The target is an antibiotic biosynthesis monooxygenase from Pseudomonadota.

Target sequence: MSIRVTLNCQVKANQFAELRPFLEANLPNVRGFKGNRKVTVLFDDASGEMLLDEEWASVEHHQSYIAFISENGVLAQLQSFLACAPDIKYFKTLDI

Starting nanobody, numbered sequentially: QVQLVESGGGLVQAGGSLRLSCAASERTSSLNTMGWFRQAPGKEREFVAAIQRVFERTDYADSVKGRFTISRDNNKNTISLQMNSLKPEDTAVYYCAASKLLSSRFLEEYVDHWGQGTQVTVSS

Predicted structure:
Amino acid sequence: MSIRVTLNCQVKANQFAELRPFLEANLPNVRGFKGNRKVTVLFDDASGEMLLDEEWASVEHHQSYIAFISENGVLAQLQSFLACAPDIKYFKTLDI
Amino acid sequence: QVQLVESGGGLVQAGGSLRLSCAASERTSSLNTMGWFRQAPGKEREFVAAIQRVFERTDYADSVKGRFTISRDNNKNTISLQMNSLKPEDTAVYYCAASKLLSSRFLEEYVDHWGQGTQVTVSS
């Protein structure tokens, strides 16, 4: 059973143009990380909100990825583009 | 093996203040969320406050917003809860809680480690 993770991020004013190359360079590493099933990036130009919509094999796989990018500095670099801490939520898939 | 040790509980008059602390016994770089829950007699345990290690995001129950402040010591696995303007309704056992999960919402089902609890009693 997979887990759905969302990260709602407020991008700093006028910073998406710089954020985009960073995402393009780093998303293959997310998609190639053990346990990642999917990553989709959504952006609302009007509000500056970015949504990272992710599917992982388990919570533990996602936590391993977070630890990896925390250690190698990628997380800090992502955070430098954001006005505040991301809103992170975990969702169960309902059988409906 | 992670152990959480609370301190700072006690008896205080309404309107007073207390500061709770919680220290983790081991290296806990994998504990991404720490926080506090409380349980009054005959009631369900409820969320009070949480702080994330990675983003340092804080979150509070509506009943304590503006009165309680959670903080973390950056060079230690210790969190604190400053409780101001205390009310008799704040009387409860306060539990330190920690989770490996990085979440903006600290649900009881996410908790990996619990402290033993510390009693806070607010007299009128």
């Amino acid at each position: 059973m997979s887990i759905r993770v969302t990260l709602n991020c407020q991008v700093k004013a006028n910073q998406f143009a710089e954020l985009r190359p960073f995402l393009e360079a780093n998303l293959p590493n997310v998609r190639g990380f053990k346990g990642n099933r999917k990553v989709t990036v959504l952006f609302d130009d009007a509000s500056g909100e970015m949504l990272l919509d992710e599917e992982w094999a388990s919570v533990e796989h996602h936590q391993s990825y977070i630890a990896f990018i925390s250690e190698n500095g990628v997380l800090a670099q992502l955070q430098s583009f954001l006005a505040c801490a991301p809103d992170i939520k975990y969702f169960k898939t309902l059988d409906i | 093996q992670v152990q959480l040790v609370e301190s700072g509980g006690g008896l205080v008059q309404a309107g007073g203040s207390l500061r709770l602390s919680c220290a983790a016994s081991e290296r806990t770089s994998s504990l991404n969320t720490m926080g506090w829950f409380r349980q009054a007699p005959g009631k369900e345990r409820e969320f009070v406050a949480a702080i994330q290690r990675v983003f340092e995001r804080t979150d509070y129950a509506d009943s304590v917003k503006g009165r309680f402040t959670i903080s973390r010591d950056n060079n230690k696995n210790t969190i604190s809860l400053q409780m101001n303007s205390l009310k008799p309704e704040d009387t409860a056992v306060y539990y330190c809680a920690a989770s490996k999960l990085l979440s903006s919402r600290f649900l009881e089902e996410y908790v990996d480690h619990w402290g033993q609890g510390t009693q806070v009693t607010v007299s009128s």

All structures and outcomes here are computed predictions, and none comes from an assay.

Round 1 makes the swap E109M in the binder's CDR3, and the predicted effect is negative. The starting design cannot be placed reliably on the target, and trading a charged side chain for a hydrophobic one does not change that. There are no dependable contacts to explain the decline. The starting sequence remains the template, the best design so far.

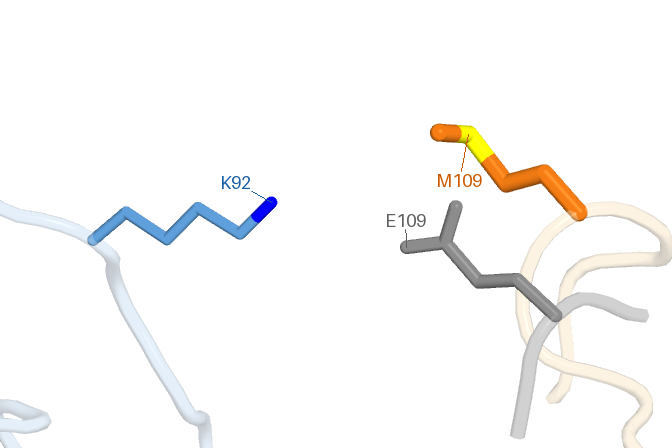
E109M near target K92, with the old side chain in gray, the new one in orange and target residues in blue. The close-ups each come from a single predicted structure, whose polar contacts are dashed; the text goes by what most predictions agree on, which may be fewer bonds.

Round 2 pairs T33V in CDR1 with Q52N in CDR2, for a negative predicted effect. The first swap replaces a hydroxyl with a methyl, and the second shortens an amide side chain. Placement is still uncertain, so neither can be tied to the result, and the template stays.

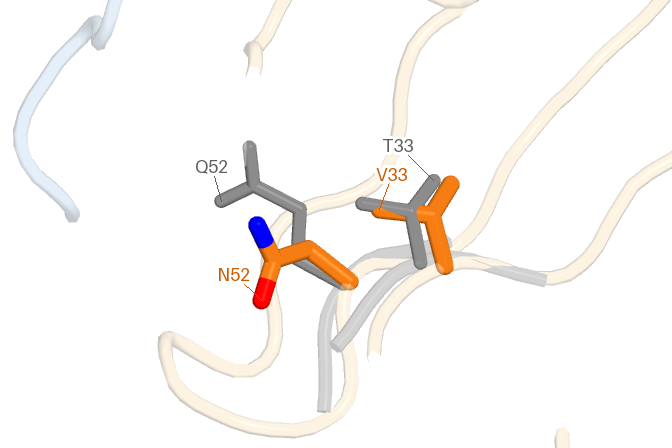
Q52N and T33V, with no target residue close enough to draw.

In round 3, F55Y and R57P are both in CDR2, and their predicted effect is negative. Tyrosine adds a hydroxyl to the ring, while proline removes a charge and restricts the backbone. This variant also has no settled position on the target and is dropped.

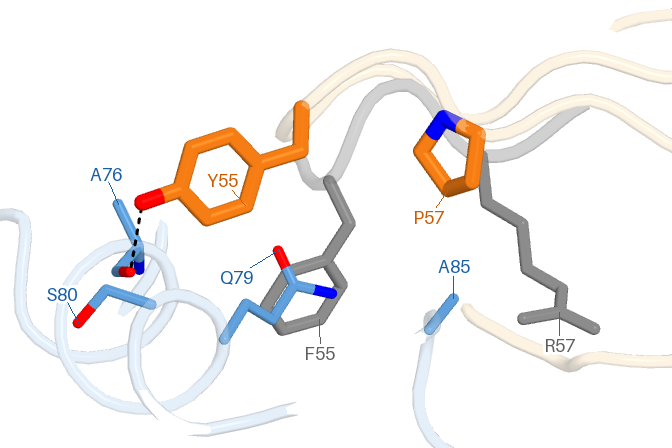
F55Y and R57P near target A76, Q79, S80 and A85, with the old binder laid onto the new pose.

Round 4 puts two isoleucines into CDR2, V54I and T58I. The predicted effect is positive. The binder now takes a defined position, with its I54 against the target's helical residues I66 and L75, while its I58 makes no lasting contact. A slightly longer aliphatic side chain plausibly suits that hydrophobic patch, although the two swaps are not separated here. Both enter the template.

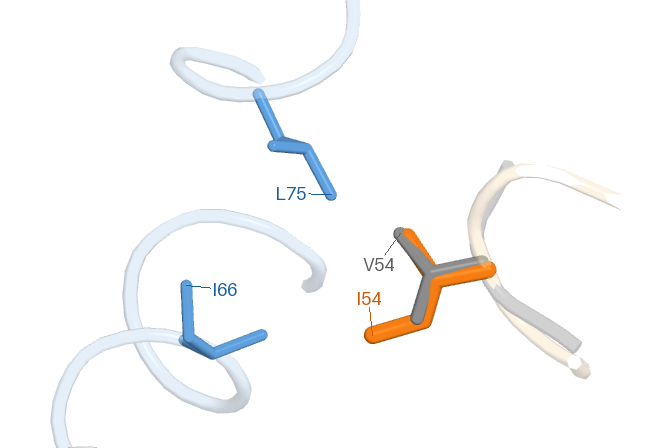
V54I with target I66 and L75.

Round 5 rewrites a stretch of CDR3 with L102F, S103G and S104N, and the predicted effect is negative. In the template, binder L102 rests on target I88 and hydrogen-bonds through its backbone to target Y90, whose ring also meets binder S103. Binder S104 bonds to target D87 and pairs backbone to backbone with target I88, much as neighbouring strands do. The variant cannot be placed with confidence. Extra bulk or a more flexible loop could each disturb this close fit, and none of the swaps is kept.

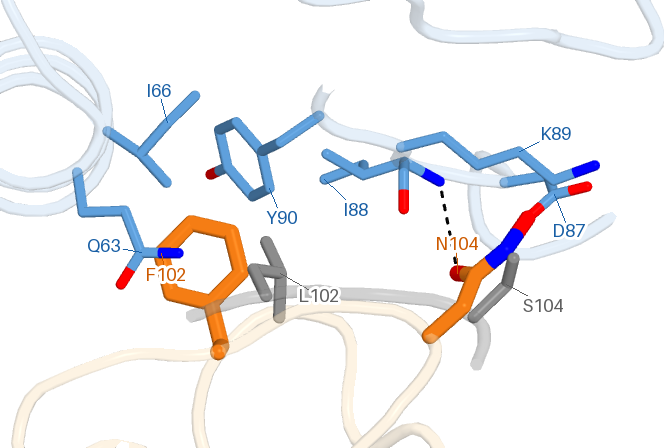
S104N and L102F with target Q63, I66, D87, I88, K89 and Y90.

For round 6, F55Y in CDR2 and L102R in CDR3, the predicted effect is strongly negative. The template's F55 lies against target L75, Q79, P86 and I88, and its L102 shares target I88. Both swaps bring polar groups to this largely nonpolar surface, which may be why the binding mode is no longer defined. The template is unchanged.

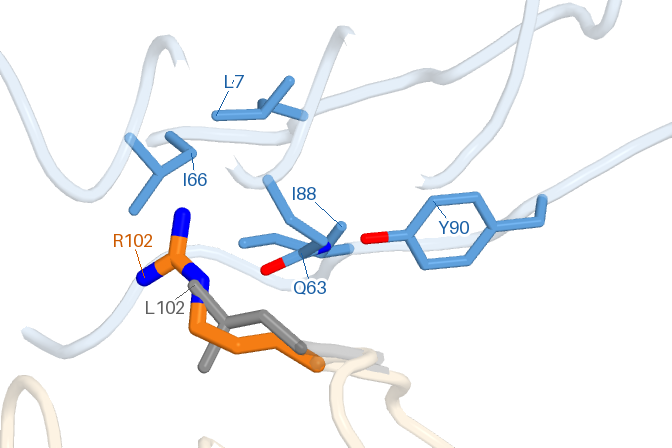
L102R with target L7, Q63, I66, I88 and Y90, the variant laid onto the earlier design's pose.

Round 7 introduces aromatic rings through N32F in CDR1 and L101F and S104W in CDR3. A large negative effect is predicted. Before the swaps, binder N32 only grazes target Q63, binder L101 sits on target V59 and Y90, and binder S104 bonds to target D87 and I88. Afterwards no reliable arrangement remains. Tryptophan looks hard to fit where serine lies so close to a strand, but any of the rings could contribute, and all are discarded.

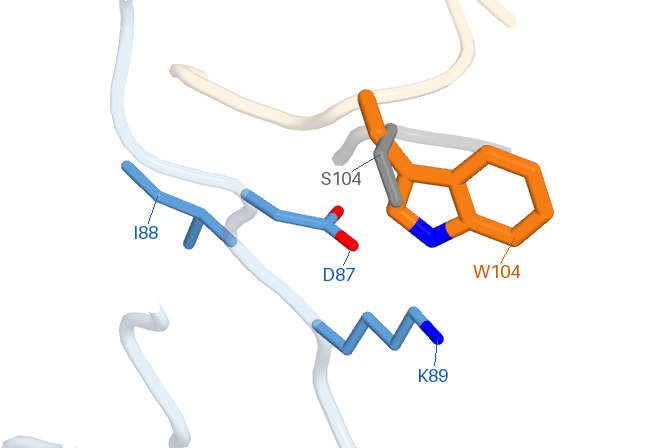
S104W with target D87, I88 and K89.

Round 8 tests K100S alone in CDR3, and the predicted effect is neutral. The binder's lysine makes only glancing contact with target Q63, whereas serine hydrogen-bonds to it through both backbone and side chain. New hydrogen bonds need not bring a net gain, perhaps because exposed polar groups give up bonds to water to form them. The template keeps K100.

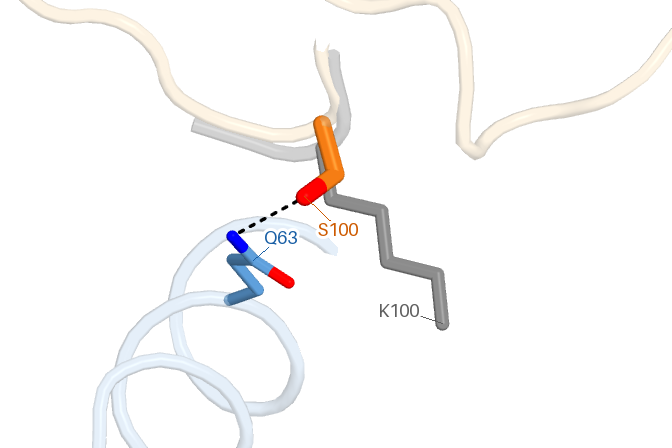
K100S with target Q63.

Round 9 returns to T33V, now by itself, with a positive predicted effect. Neither threonine nor valine at this CDR1 position holds a steady contact with the target, so the contacts do not explain the gain. Valine may help the binder's own loops pack. The swap belonged to an unfavourable pair in round 2, but both its partner and the background differ here. V33 joins the template.

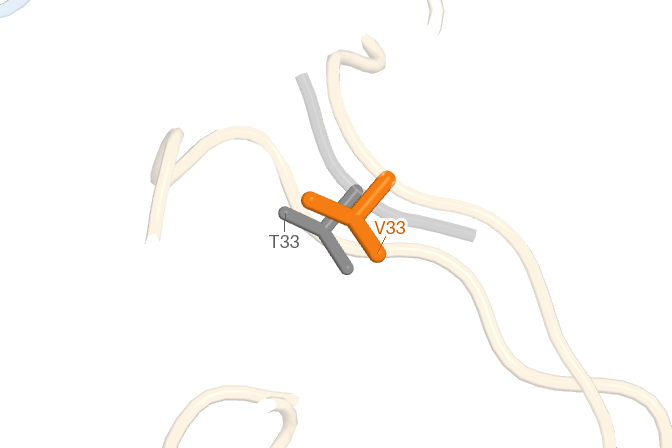
T33V, with no target residue close enough to draw.

Round 10 combines Q52N in CDR2 with K100S and S103D in CDR3, and the predicted effect is strongly positive. Binder position 52 stays off the target. Binder S100 has a backbone hydrogen bond to target Q63, as K100 does in the round 9 template. The clearest local change is at binder position 103: serine only leans on target Y90, while aspartate lies against both K89 and Y90 and hydrogen-bonds to the Y90 backbone. A carboxylate is a good acceptor for a backbone NH, and the neighbouring lysine may favour its charge.

The binder's CDR2 also shifts. Its F55 gains contact with target I66 and a backbone hydrogen bond to target Q79, while giving up packing against Q79 and A85. Binder R57 reaches target D87, and binder I54 leaves target L75. The gain cannot be assigned to one swap, and all three go into the template.

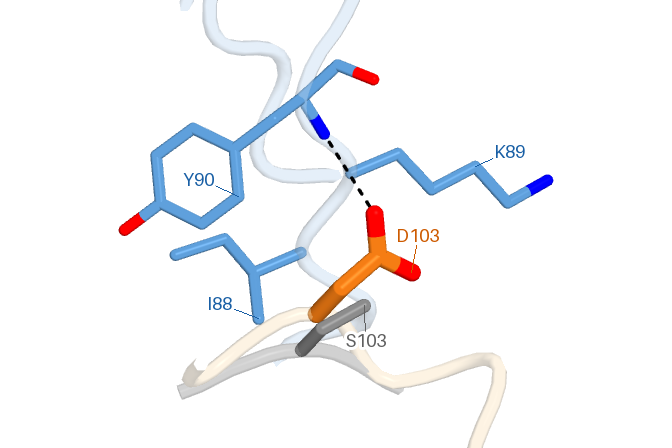
S103D with target I88, K89 and Y90.

Round 11 shortens a CDR3 side chain with L101V. Here the predicted effect is negative. Valine still touches target Y90 as leucine does, but the backbone hydrogen bond from binder F55 to target Q79 disappears. A shorter, beta-branched residue may seat the binder a little differently, with consequences in another loop. L101 stays.

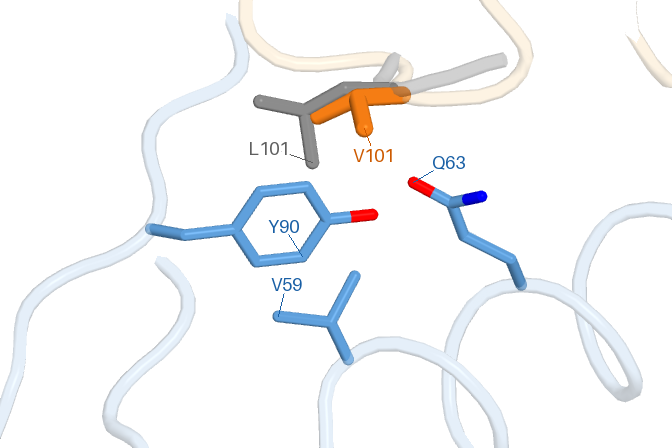
L101V with target V59, Q63 and Y90.

In round 12, L101V comes with S104I, and the predicted effect is negative by a wide margin. The template has L101 on target Y90 and S104 hydrogen-bonded to target D87 and the I88 backbone, while the variant has no trustworthy placement. Since L101V alone preserves the pose and costs less, the added damage points to S104I, at least in this pairing. Isoleucine has no hydroxyl to bond with and may crowd the strand. Neither swap is retained.

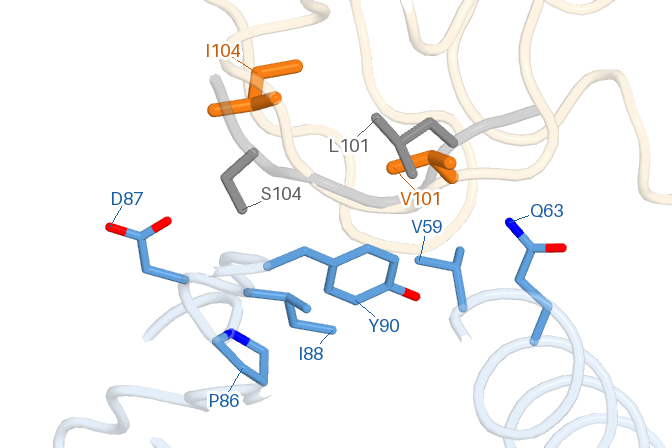
S104I and L101V with target V59, Q63, P86, D87, I88 and Y90.

Round 13 makes D103T and R105Y in CDR3, giving a strongly negative predicted effect. Binder D103 and R105 both lie against target K89 and hydrogen-bond to the backbone of target Y90. With threonine and tyrosine in their place, the binding mode becomes uncertain. The replacements can form hydrogen bonds too, but probably lack the reach or geometry for these ones. The template stands.

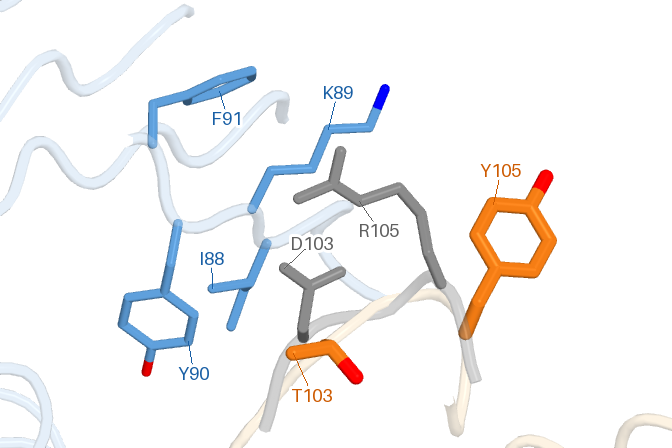
D103T and R105Y with target I88, K89, Y90 and F91.

Round 14 brings R57M in CDR2 together with L101I and S104V in CDR3. The predicted effect is large and negative. The template's R57 hydrogen-bonds to the backbone of target A85 and P86 and lies along A85 and D87. Methionine keeps much of arginine's length but has no donor groups, and valine removes the hydroxyl that binder S104 offers the target's strand. Binder position 101, on target Y90, changes shape as well. No dependable pose survives the combination, which is set aside.

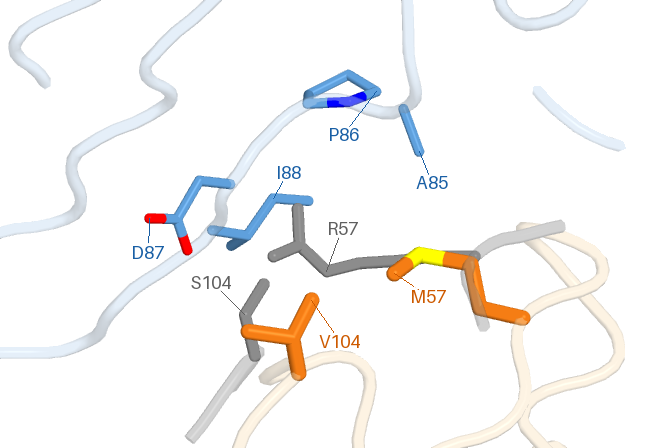
S104V and R57M with target A85, P86, D87 and I88.

Round 15 tries F55W in CDR2 with S100N and L102H in CDR3, and the effect is predicted to be strongly negative. In the current template, F55 nestles among target I66, L75, P86 and I88. Binder S100 and L102 both bond through their backbones to target Q63, and L102 now rests on target Q63 and I66. The variant's position is unresolved. Tryptophan may be too large for the patch, or histidine too polar beside target I66, but the swaps cannot be told apart and none is kept.

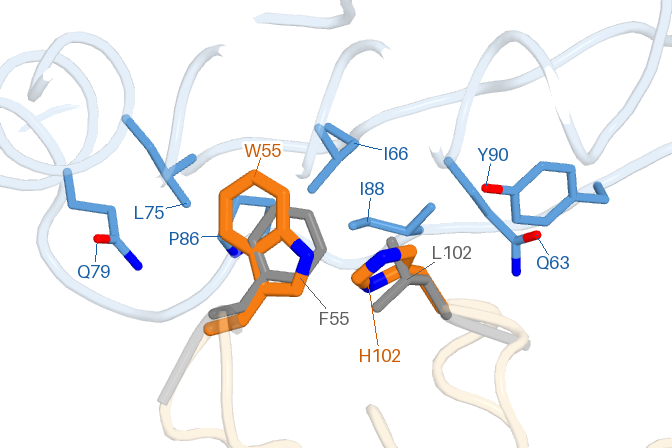
F55W and L102H with target Q63, I66, L75, Q79, P86, I88 and Y90.

The CDR3 swaps of round 16, L102Q and S104W, have a strongly negative predicted effect. Glutamine puts an amide where the binder's leucine meets target Q63 and I66, and tryptophan puts a bulky ring where its serine bonds to target D87 and I88. The model no longer settles on a binding mode. This agrees with the earlier variants at both positions, though again neither is changed alone. The template carries on.

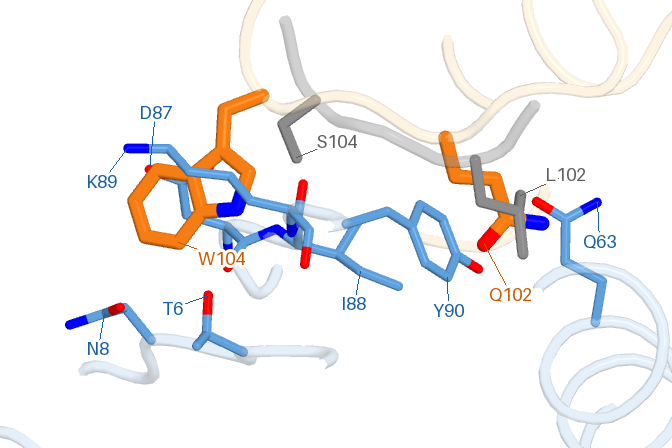
L102Q and S104W with target T6, N8, Q63, D87, I88, K89 and Y90, the variant laid onto the earlier design's pose.

Round 17 isolates one CDR3 position with D103L, and the predicted effect is sharply negative. Leucine resembles aspartate in shape, but it has no charge to complement target K89 and cannot hydrogen-bond to the backbone of target Y90. Confidence in the pose is lost with this single swap. That suggests the position depends on polar chemistry more than on filling space, and D103 stays.

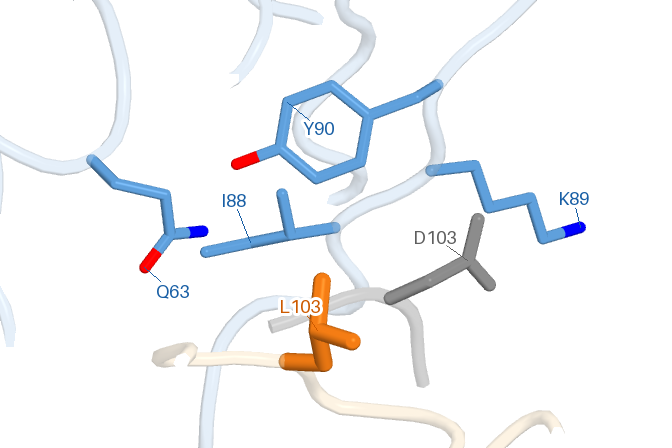
D103L with target Q63, I88, K89 and Y90.

Round 18 spreads T28S, I58T and V111I across CDR1, CDR2 and CDR3 respectively, for a negative predicted effect. None of these binder positions contacts the target consistently before or after. Even so, binder F55 loses its backbone hydrogen bond to target Q79, and binder S104 stops packing against target I88. The effect is presumably indirect, through loop shape. I58T undoes part of round 4, but its own share is unknown, and the template is unaltered.

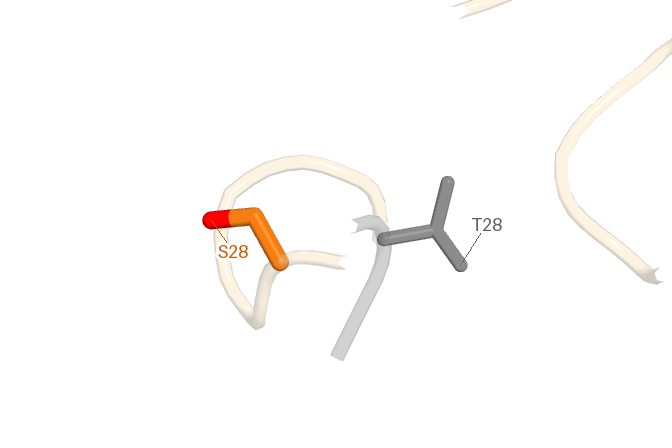
T28S, with no target residue close enough to draw.

Round 19 makes the single CDR2 swap F55E. Its predicted effect is strongly negative. The binder's phenylalanine covers target I66, L75, P86 and I88, and with glutamate there the binder has no reliable placement. The likely cost is twofold: the ring's packing is lost, and a charge faces nonpolar side chains that cannot compensate for its loss of water. F55 is retained.

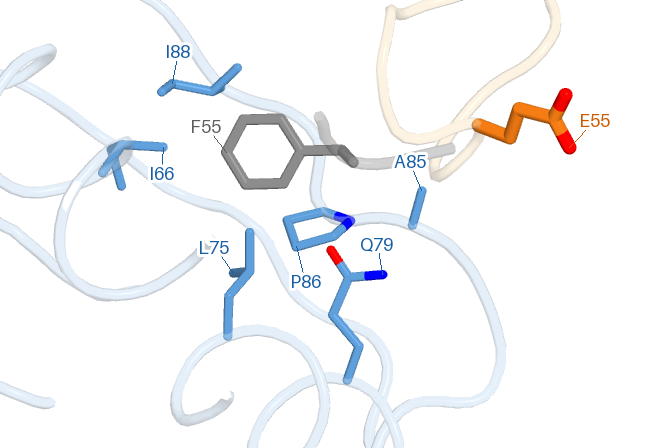
F55E with target I66, L75, Q79, A85, P86 and I88, the variant laid onto the earlier design's pose.

The best design overall is the round 10 template, which carries T33V, Q52N, V54I, T58I, K100S and S103D. It is predicted to be far better than the start and has a confidently modelled interface.

Final sequence: QVQLVESGGGLVQAGGSLRLSCAASERTSSLNVMGWFRQAPGKEREFVAAINRIFERIDYADSVKGRFTISRDNNKNTISLQMNSLKPEDTAVYYCAASSLLDSRFLEEYVDHWGQGTQVTVSS

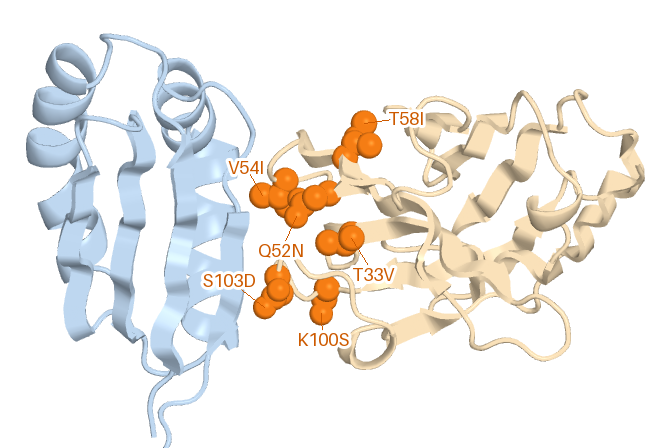
The whole final complex, with the target in pale blue, the binder in pale orange and the side chains that differ from the start as orange spheres.

Against this target, the predictions favour a binder that covers a hydrophobic patch and hydrogen-bonds along the adjacent strand. The patch, target I66, L75, P86 and I88, suits phenylalanine at binder position 55. A negative charge there is strongly disfavoured, and tyrosine and tryptophan appear only in unfavourable combinations. Leucine is favoured at binder position 101, on target Y90, where valine is worse. Leucine also suits binder position 102, against target Q63 and I66, and the backbones of binder S100 and L102 bond to target Q63.

Along target A85 to Y90, the predictions favour polar side chains that can reach the backbone. These are the binder's arginine at 57 for target A85 and P86, its small serine at 104 for target D87 and I88, and its aspartate at 103 and arginine at 105 for target K89 and Y90. Bulky or nonpolar replacements along this stretch are best avoided, with the most direct evidence at 103 and evidence from combined swaps elsewhere. The predictions also favour keeping binder V33 and the I54 and I58 pair, since even residues with no lasting target contact can change how a design fares.